The target is a nuclear transport factor 2 family protein from Nocardioides.

Target sequence: MLDDPHQVVVRALDALAADLADGDVVAAAEHFVAWGSIWGDELREEALGSAEVAAYLTHVVRGPHTLRWDVEQSWACRRASQVWFVADADVVLRPRGTDGPSERRAARVSGVLVADGGRWRFELFAGFQAAVLPPLRLVGVSP

Starting binder sequence: MKEELKEKIKNASSLTNPEKIILLGLVYAEDEDEDVESSFVSKKDLTEEELKKEFDKFIEDFLK

This is the structural model for those sequences.
């Protein structure tokens, strides 16, 4: 019995967000396979492989807000040991270290998840918006 | 899935190359329906007819 593709996506996003909120870059990076990638919205914006992914996630956890994705709609399919998806979500931003109000911003995320080591991990995470997450250029991974 | 949608995805200036690859993969999965489980899910309380229209809008919004 295989999990519903939508639930796989929501759980993967929630688990990544939780580890980022804890500031745990090591745990957050484990949500990606070693060959995994993060792609921004410009041609040169990518983090390819574990070192670049970890560097980007380090930049994310040092930001002034935690984030989580509140998925509004998704189109997902499971094919063999992969789940492919596109989703509309709100990014919910909360200030770190205070009880300030949360802020919601519309975002579009997409990617490929693979079953690896008993869990679903991102092979590809695309659709990062510069206004939502730090630009990949700030971490020096641009070609 | 219609060849028109595939061409719209390939030509959409709003999409990065990874996003095109992912969307094309989803379109091909809809066409080849063996060992593939696919779903469109919305938080909105929609009838089946409304969900079909919502899916079309969802796709069109990606291609803007």
């Amino acid at each position: 019995m295989l999990d519903d593709p939508h639930q796989v996506v929501v759980r993967a996003l929630d688990a990544l967000a939780a580890d980022l909120a804890d500031g745990d870059v090591v745990a957050a990076a484990e949500h990606f396979v070693a060959w995994g990638s993060i792609w921004g919205d410009e041609l040169r914006e990518e983090a390819l492989g574990s070192a670049e992914v970890a560097a980007y996630l380090t930049h994310v956890v040092r930001g002034p807000h935690t984030l989580r994705w509140d998925v509004e709609q998704s189109w997902a399919c499971r094919r063999a040991s992969q789940v492919w998806f596109v989703a509309d979500a709100d990014v919910v931003l909360r200030p770190r270290g205070t009880d300030g109000p949360s802020e919601r911003r519309a975002a579009r995320v997409s990617g490929v998840l693979v079953a690896d080591g008993g869990r679903w991990r991102f092979e590809l995470f695309a659709g990062f918006q510069a206004a939502v997450l730090p630009p990949l250029r700030l971490v020096g991974v641009s070609p | 899935m219609k060849e028109e949608l595939k061409e719209k995805i390939k030509n959409a200036s709003s999409l990065t190359n990874p996003e095109k690859i992912i969307l094309l993969g989803l379109v091909y999965a809809e066409d080849e329906d063996e060992d593939v489980e696919s779903s469109f899910v919305s938080k909105k309380d929609l009838t089946e007819e409304e969900l079909k229209k919502e899916f079309d809008k969802f796709i069109e919004d990606f291609l803007k």

Every structure and effect described here comes from a model's prediction and scoring of the interface, not from measurement.

The first design changes the binder's second helix with p.Pro18Ala and p.Leu26Phe, and it scores below the starting binder. Leu26 lies across two target strands, touching Trp75, Ala76 and Cys77 on one and Trp84, Phe85 and Val86 on the other. Phenylalanine, though larger, loses Phe85 and Val86, which suggests that a flat ring fits less well than a branched chain. Ala18 keeps proline's contact with target Trp39 but gives up Leu124, and binder Glu30 loses its hydrogen bond to target Trp75. Either change could be responsible.

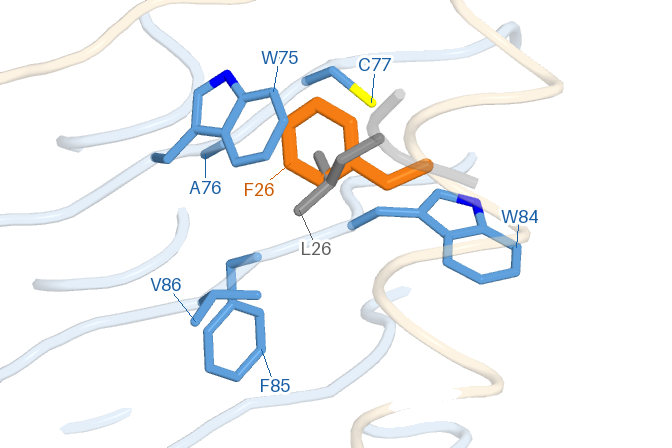
The p.Leu26Phe site with target Trp75, Cys77, Trp84 and Val86, showing the old side chain in gray, the new one in orange and target residues in blue. In every panel, a dashed line is a polar contact in that particular model; the text follows the consensus of the predictions, so the two can differ.

Combining p.Leu26Asp with p.Glu30Phe is expected to reduce affinity sharply. Neither new side chain holds a steady contact, so Leu26's packing and Glu30's hydrogen bond both disappear, and binder Ile22 slips off target Trp84 and Ser110. Burying a carboxylate among nonpolar groups is costly, making Asp26 a plausible cause, although the ring at 30 may contribute. The starting binder remains the best design so far.

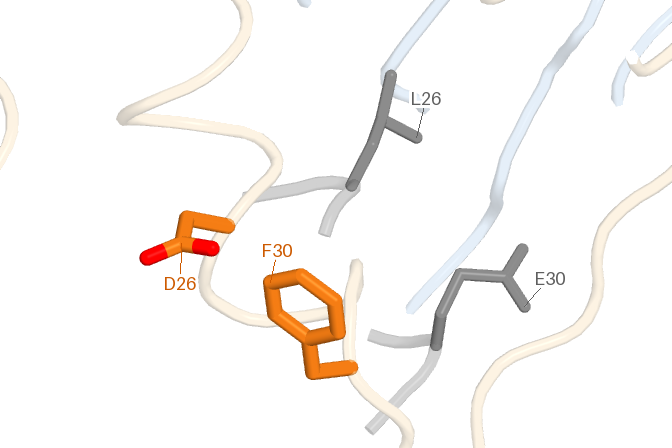
The p.Leu26Asp and p.Glu30Phe sites, with the old binder laid onto the new pose and no target residue near enough to draw.

With p.Ile21Phe and p.Ser39Ile, the binder is more likely to bind, by the model. In the second helix, Phe21 keeps isoleucine's contact with target Trp84 and also reaches Leu124. In the binder's strand, Ile39 preserves the backbone hydrogen bond to target Ala76 while adding packing against Pro5. Binder Ser38 and Glu54 also gain hydrogen bonds to target Trp75 and Gln73, respectively. Both changes probably bury more nonpolar surface, though their shares cannot be separated, and both are carried forward.

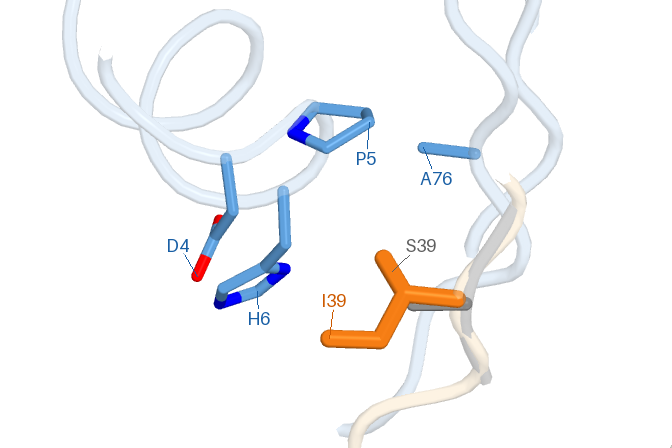
The p.Ser39Ile change beside target Asp4, Pro5, His6 and Ala76.

A design carrying p.Phe21Tyr and p.Phe62His scores about level with the best design so far. Tyr21 touches the same target residues as phenylalanine, Trp84 and Leu124. In the third helix, His62 retains the packing on target Val86 and Arg108 and adds hydrogen bonds to Asp88 and Arg108. These bring no net gain, perhaps because polar groups must shed water to form them. Neither change is kept.

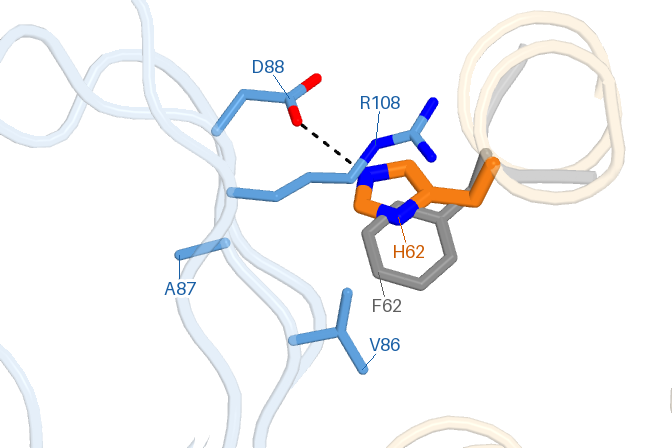
The p.Phe62His change with target Val86, Ala87, Asp88 and Arg108.

The pair p.Ile22Leu and p.Phe62Val scores far below the best design so far. In the second helix, Leu22 still rests on target Trp84, Ser110 and Gly111 but misses Leu124. Val62 touches target Arg108 and no longer reaches Val86. The binder's strand suffers too, as Ser38 and Ser42 lose their hydrogen bonds to target Trp75 and Gln73. Shrinking the ring at 62 may leave a gap, and leucine's different branching may also matter.

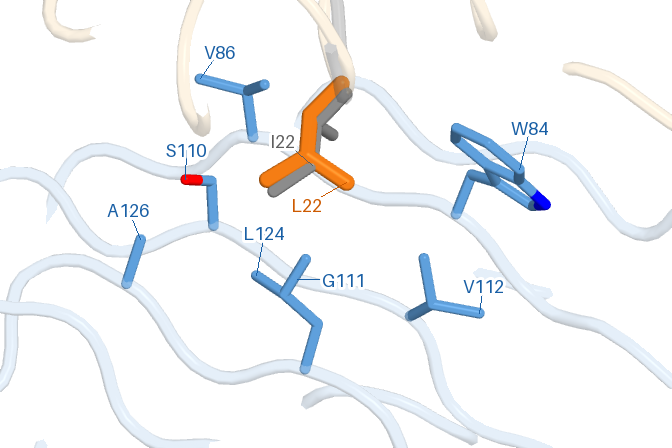
The p.Ile22Leu change among target Trp84, Val86, Ser110, Gly111 and Leu124.

When p.Leu26Phe is joined by p.Glu37Asn, the model finds the binder much less likely to bind. It cannot place this design on the target with confidence, so the new contacts are unknown. In the best design so far, Glu37 of the binder's strand forms a salt bridge with target Arg78, which neutral asparagine cannot reproduce. Losing that attraction while enlarging the closely packed residue 26 is a possible explanation.

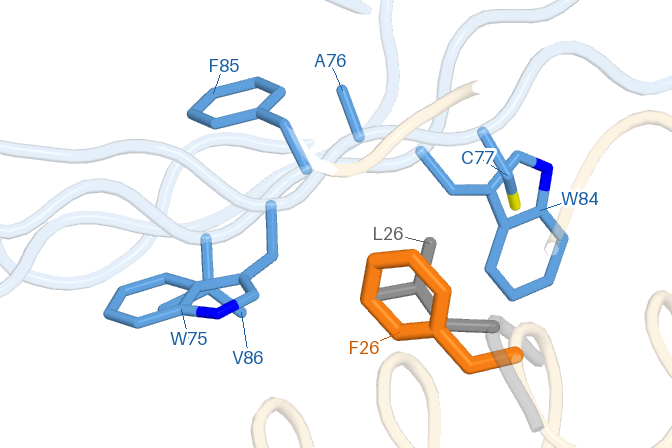
The p.Leu26Phe site with target Trp75, Ala76, Cys77, Trp84, Phe85 and Val86.

Together, p.Glu30Asp and p.Phe62Arg are expected to leave affinity about the same. The shorter Asp30 still touches target Trp75 but loses the hydrogen bond. Arg62 keeps the packing on target Val86 and Arg108, forms a salt bridge with Asp88 and hydrogen bonds to the backbone of Ala87. It also brings a positive charge close to Arg108, so gains and costs may cancel. The pair is set aside.

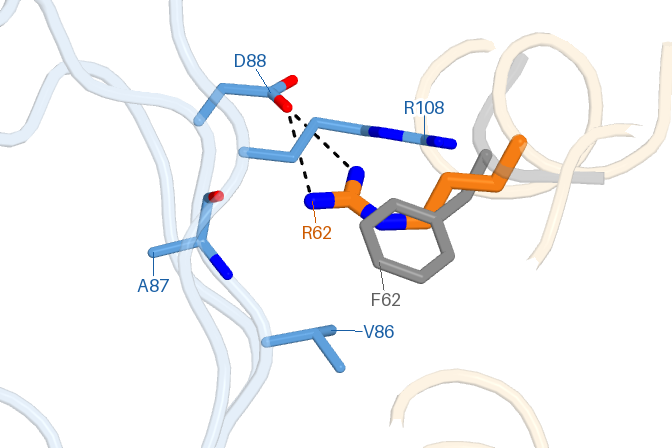
The p.Phe62Arg change near target Val86, Ala87, Asp88 and Arg108.

Introducing p.Val41Tyr and p.Phe55Lys is expected to enhance affinity. Tyr41, in the binder's strand, retains valine's contact with target His6 and its backbone hydrogen bond to Ser74, and extends onto Val71 and Glu72. In the third helix, Lys55 packs on target Trp75 as phenylalanine does, presumably through its methylene groups. Binder Lys43 gains a salt bridge with target Glu72, although it also nears the like charge of Arg104. Tyrosine's wider coverage is an appealing explanation, but the changes come together, and both enter the best design so far.

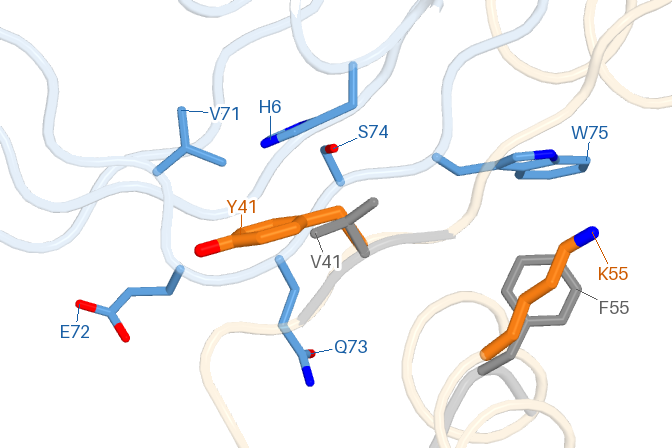
The p.Val41Tyr and p.Phe55Lys changes with target His6, Val71, Glu72, Ser74 and Trp75.

With p.Glu30Met and p.Val36Asp, the design scores below the best design so far. Met30 lies against target Trp75 without glutamate's hydrogen bond. In the loop before the binder's strand, Val36 packs on target Arg79, whereas Asp36 only grazes Arg78 and forms no salt bridge. Binder Phe21 and Ile22 also lose target Leu124, which Pro18 picks up. Since the Asp30 design lacks the same hydrogen bond at no net cost, that loss alone may not explain the result.

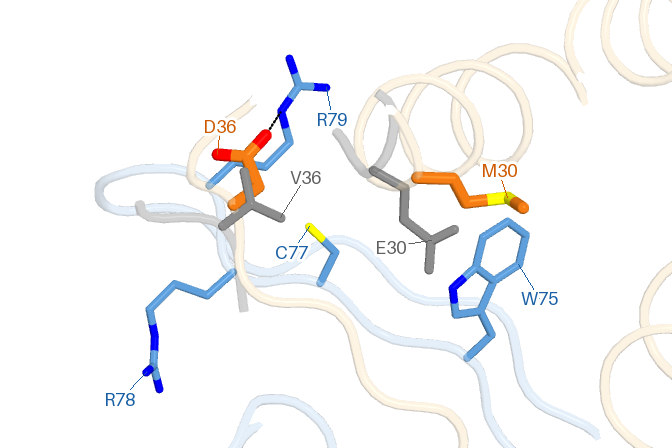
The p.Glu30Met and p.Val36Asp changes near target Trp75, Cys77, Arg78 and Arg79.

A binder bearing p.Leu15Phe and p.Leu26Phe is far less likely to bind, by the model. Leu15, in a loop, only brushes target Arg108, and phenylalanine there finds no lasting partner. Phe26 keeps most of leucine's contacts but loses target Val86, as does binder Leu23. Phe26 has now scored lower alongside three different changes. It is never tested alone, but the pattern suggests that the ring disturbs the seating of the second helix.

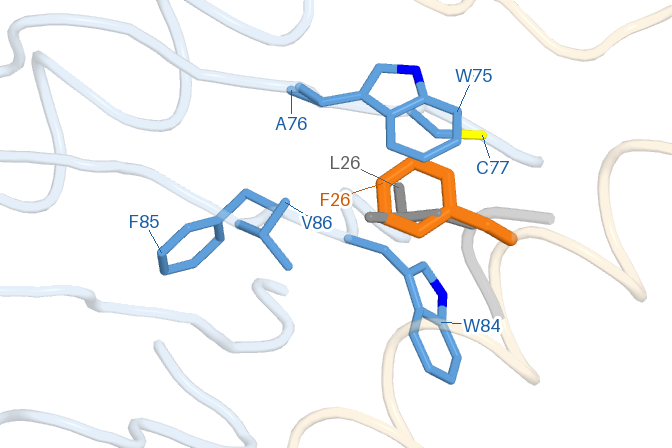
The p.Leu26Phe change against target Trp75, Cys77, Trp84, Phe85 and Val86.

On its own, p.Phe62Trp is expected to enhance affinity. Tryptophan preserves the packing on target Val86 and Arg108 and the backbone hydrogen bond to Arg108, then adds contact with Ala87 and a hydrogen bond to Asp88. The His62 and Arg62 designs also engage Asp88 without a net gain, so the advantage probably lies in offering a hydrogen bond donor on a broad nonpolar ring. Trp62 is carried forward.

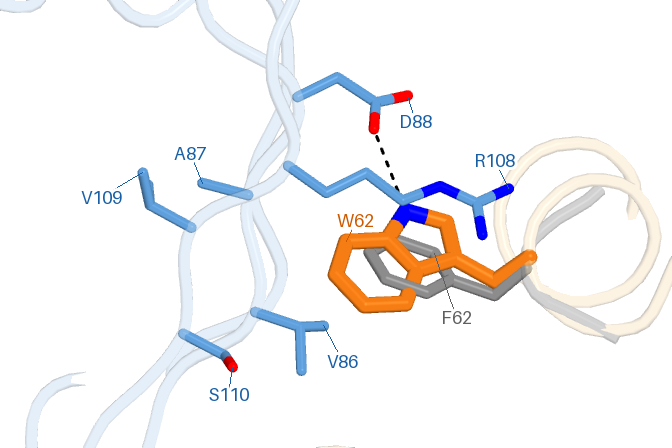
The p.Phe62Trp change with target Val86, Ala87, Asp88 and Arg108.

The changes p.Ile22Val and p.Glu32Tyr give a design that scores about the same as the best design so far. Val22 loses target Trp84 and Leu124, keeps Val86, Ser110 and Gly111, and gains Phe85. Valine shares isoleucine's branching next to the backbone, which may let it sit in much the same way. Residue 32, in the second helix, has no steady target contact in either form. Neither change is retained.

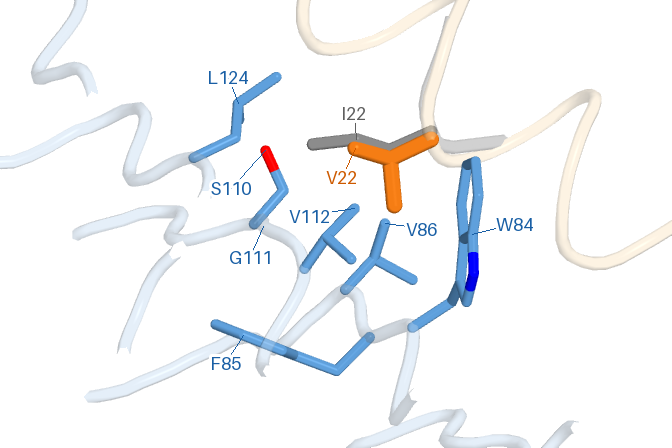
The p.Ile22Val change among target Trp84, Phe85, Val86, Ser110, Gly111 and Leu124.

Making p.Asn17Leu and p.Lys43Phe together is expected to reduce affinity greatly. The model finds no reliable arrangement for this complex, leaving only the old contacts as a guide. Lys43, just past the binder's strand, forms salt bridges with target Asp70 and Glu72, and phenylalanine has no charge to offer that acidic pair. Asn17 makes no steady target contact, but it sits at the start of the second helix and could matter to the binder's fold.

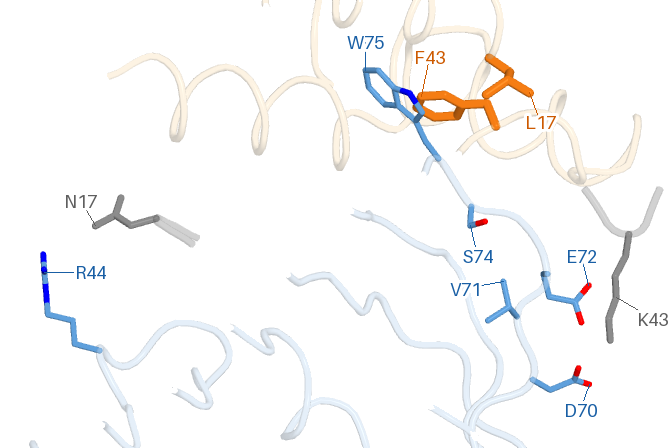
The p.Lys43Phe and p.Asn17Leu variant laid onto the earlier design's pose, with target Asp70, Val71 and Glu72.

The model rates a binder with p.Ile39Glu and p.Trp62Phe as less likely to bind. Glu39 keeps the backbone pairing with target Ala76 and the packing on Pro5, and adds a hydrogen bond to the backbone of His6, but it places a negative charge near Asp4. Binder Tyr41 loses target Val71 and Glu72. Phe62 gives up target Ala87 and Asp88, undoing a change that helps on its own, so how much the glutamate costs is uncertain.

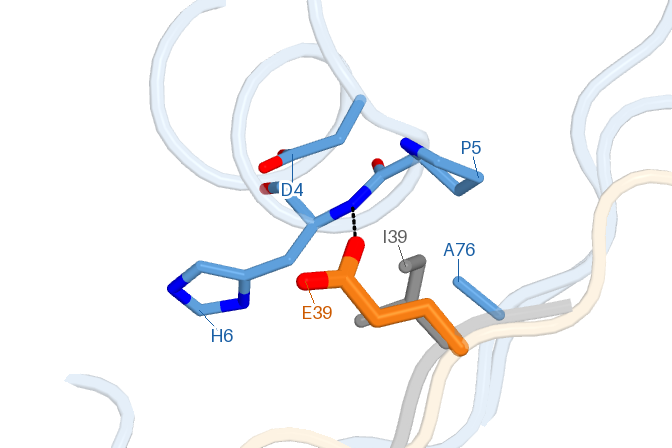
The p.Ile39Glu change beside target Asp4, Pro5, His6 and Ala76.

With p.Ile22Lys and p.Tyr41Val, the design scores far below the best design so far. Lys22 holds none of isoleucine's contacts, and Val41 no longer covers target Val71 and Glu72. The binder shifts on the target, with its Pro18 leaving Trp39 and its Leu23 leaving Trp75. Earlier designs dock well with Val41, so the likelier cause of the shift is a charge placed on the largely nonpolar patch beneath residue 22.

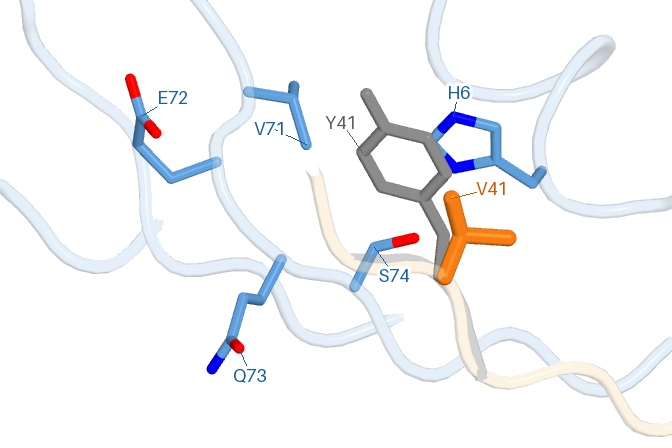
The p.Tyr41Val change with target His6, Val71, Glu72, Gln73 and Ser74.

By itself, p.Glu32Tyr is expected to make little difference to affinity. Neither glutamate nor tyrosine holds a target contact here, and an aromatic ring presumably adds little without a surface to rest on. Glu32 stays.

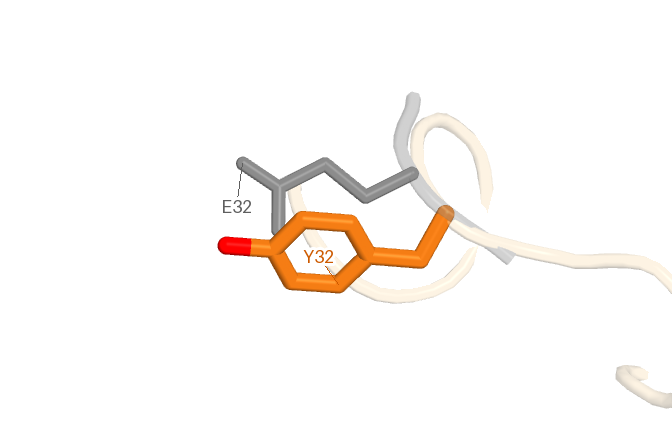
The p.Glu32Tyr change, with no target residue close enough to draw.

A design with p.Ile22Val and p.Ser42Thr is about as likely to bind as the best design so far, by the model. Val22 again trades target Trp84 and Leu124 for Phe85. In the binder's strand, Thr42 keeps a hydroxyl and reproduces serine's hydrogen bond and packing with target Gln73. Both conservative changes appear tolerated, and neither is adopted.

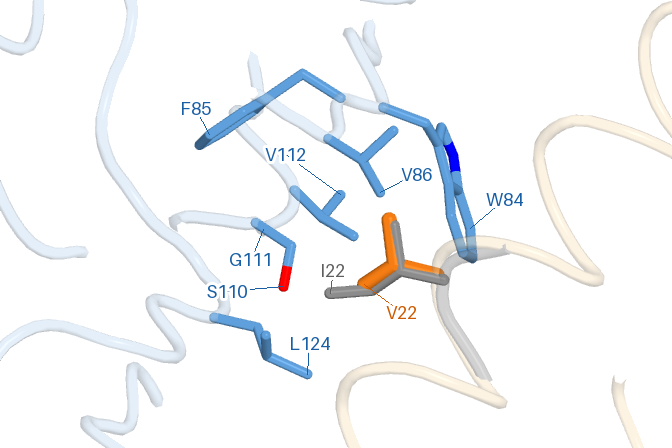
The p.Ile22Val site with target Trp84, Phe85, Val86, Ser110 and Gly111.

Pairing p.Pro18Ile with p.Glu37Asp leaves expected affinity roughly unchanged. Ile18 packs on target Trp39 just as proline does. Asp37 keeps the contact with target Pro5 and the backbone bond to Arg78, and forms a salt bridge with Arg78 that Glu37 lacks in the best design so far. Meanwhile, binder Ile22 loses target Leu124 and binder Val36 loses Arg79, which may offset the gain. The pair is not carried forward.

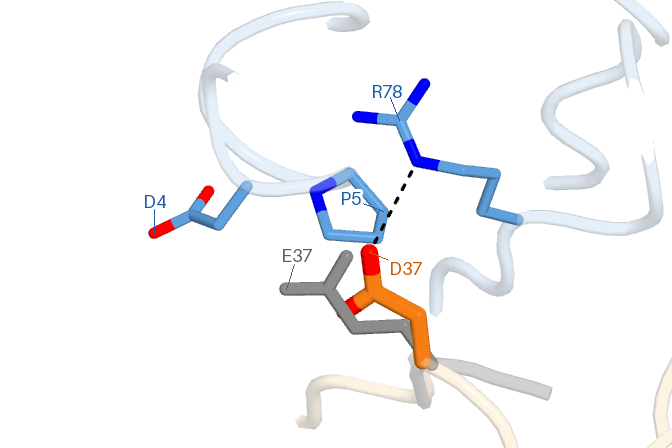
The p.Glu37Asp change near target Asp4, Pro5 and Arg78.

The single change p.Thr47Ser scores on a par with the best design so far. This loop position has no steady target contact with either side chain, so removing a methyl group has little evident bearing on recognition. Thr47 is retained.

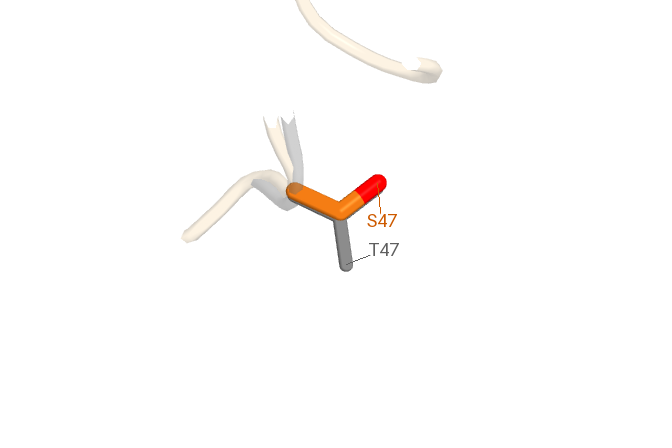
The p.Thr47Ser change, with no target residue within drawing range.

The best design overall carries p.Ile21Phe, p.Ser39Ile, p.Val41Tyr, p.Phe55Lys and p.Phe62Trp. It scores far above the starting binder, and its interface is predicted with confidence.

Final binder sequence: MKEELKEKIKNASSLTNPEKFILLGLVYAEDEDEDVESIFYSKKDLTEEELKKEKDKFIEDWLK

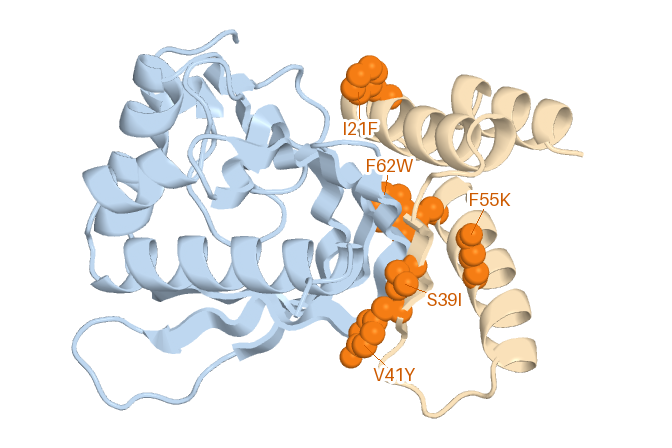
The whole final complex, with the target in pale blue, the binder in pale orange and side chains that differ from the start as orange spheres.

The predictions favor a binder that covers the target's sheet around Trp75, Trp84 and Val86 with well-fitted nonpolar side chains. That means leucine at binder position 26, isoleucine or valine at 22, and an aromatic ring at 21 reaching target Leu124. At 62 they favor tryptophan, which packs on target Val86 and Arg108 while hydrogen bonding to Asp88. It is the only improvement traced to a single change.

They also favor a binder strand that pairs its backbone with the target's from Glu72 to Arg78. Along it, the preferred pattern is an acidic residue at 37 near target Arg78, isoleucine at 39 against Pro5, tyrosine at 41 over His6 and Val71, and a small hydroxyl side chain at 42 for Gln73. Lysine at 43 meets target Asp70 and Glu72, while Glu30 and Lys55 sit against target Trp75.

With the caution that they come from paired changes, the predictions argue against phenylalanine at 26, a charge at 22 or 26, a small side chain at 62, and removing the charge at 37 or 43. The changes tried at 32 and 47, which lack steady contact with the target, offer no predicted gain.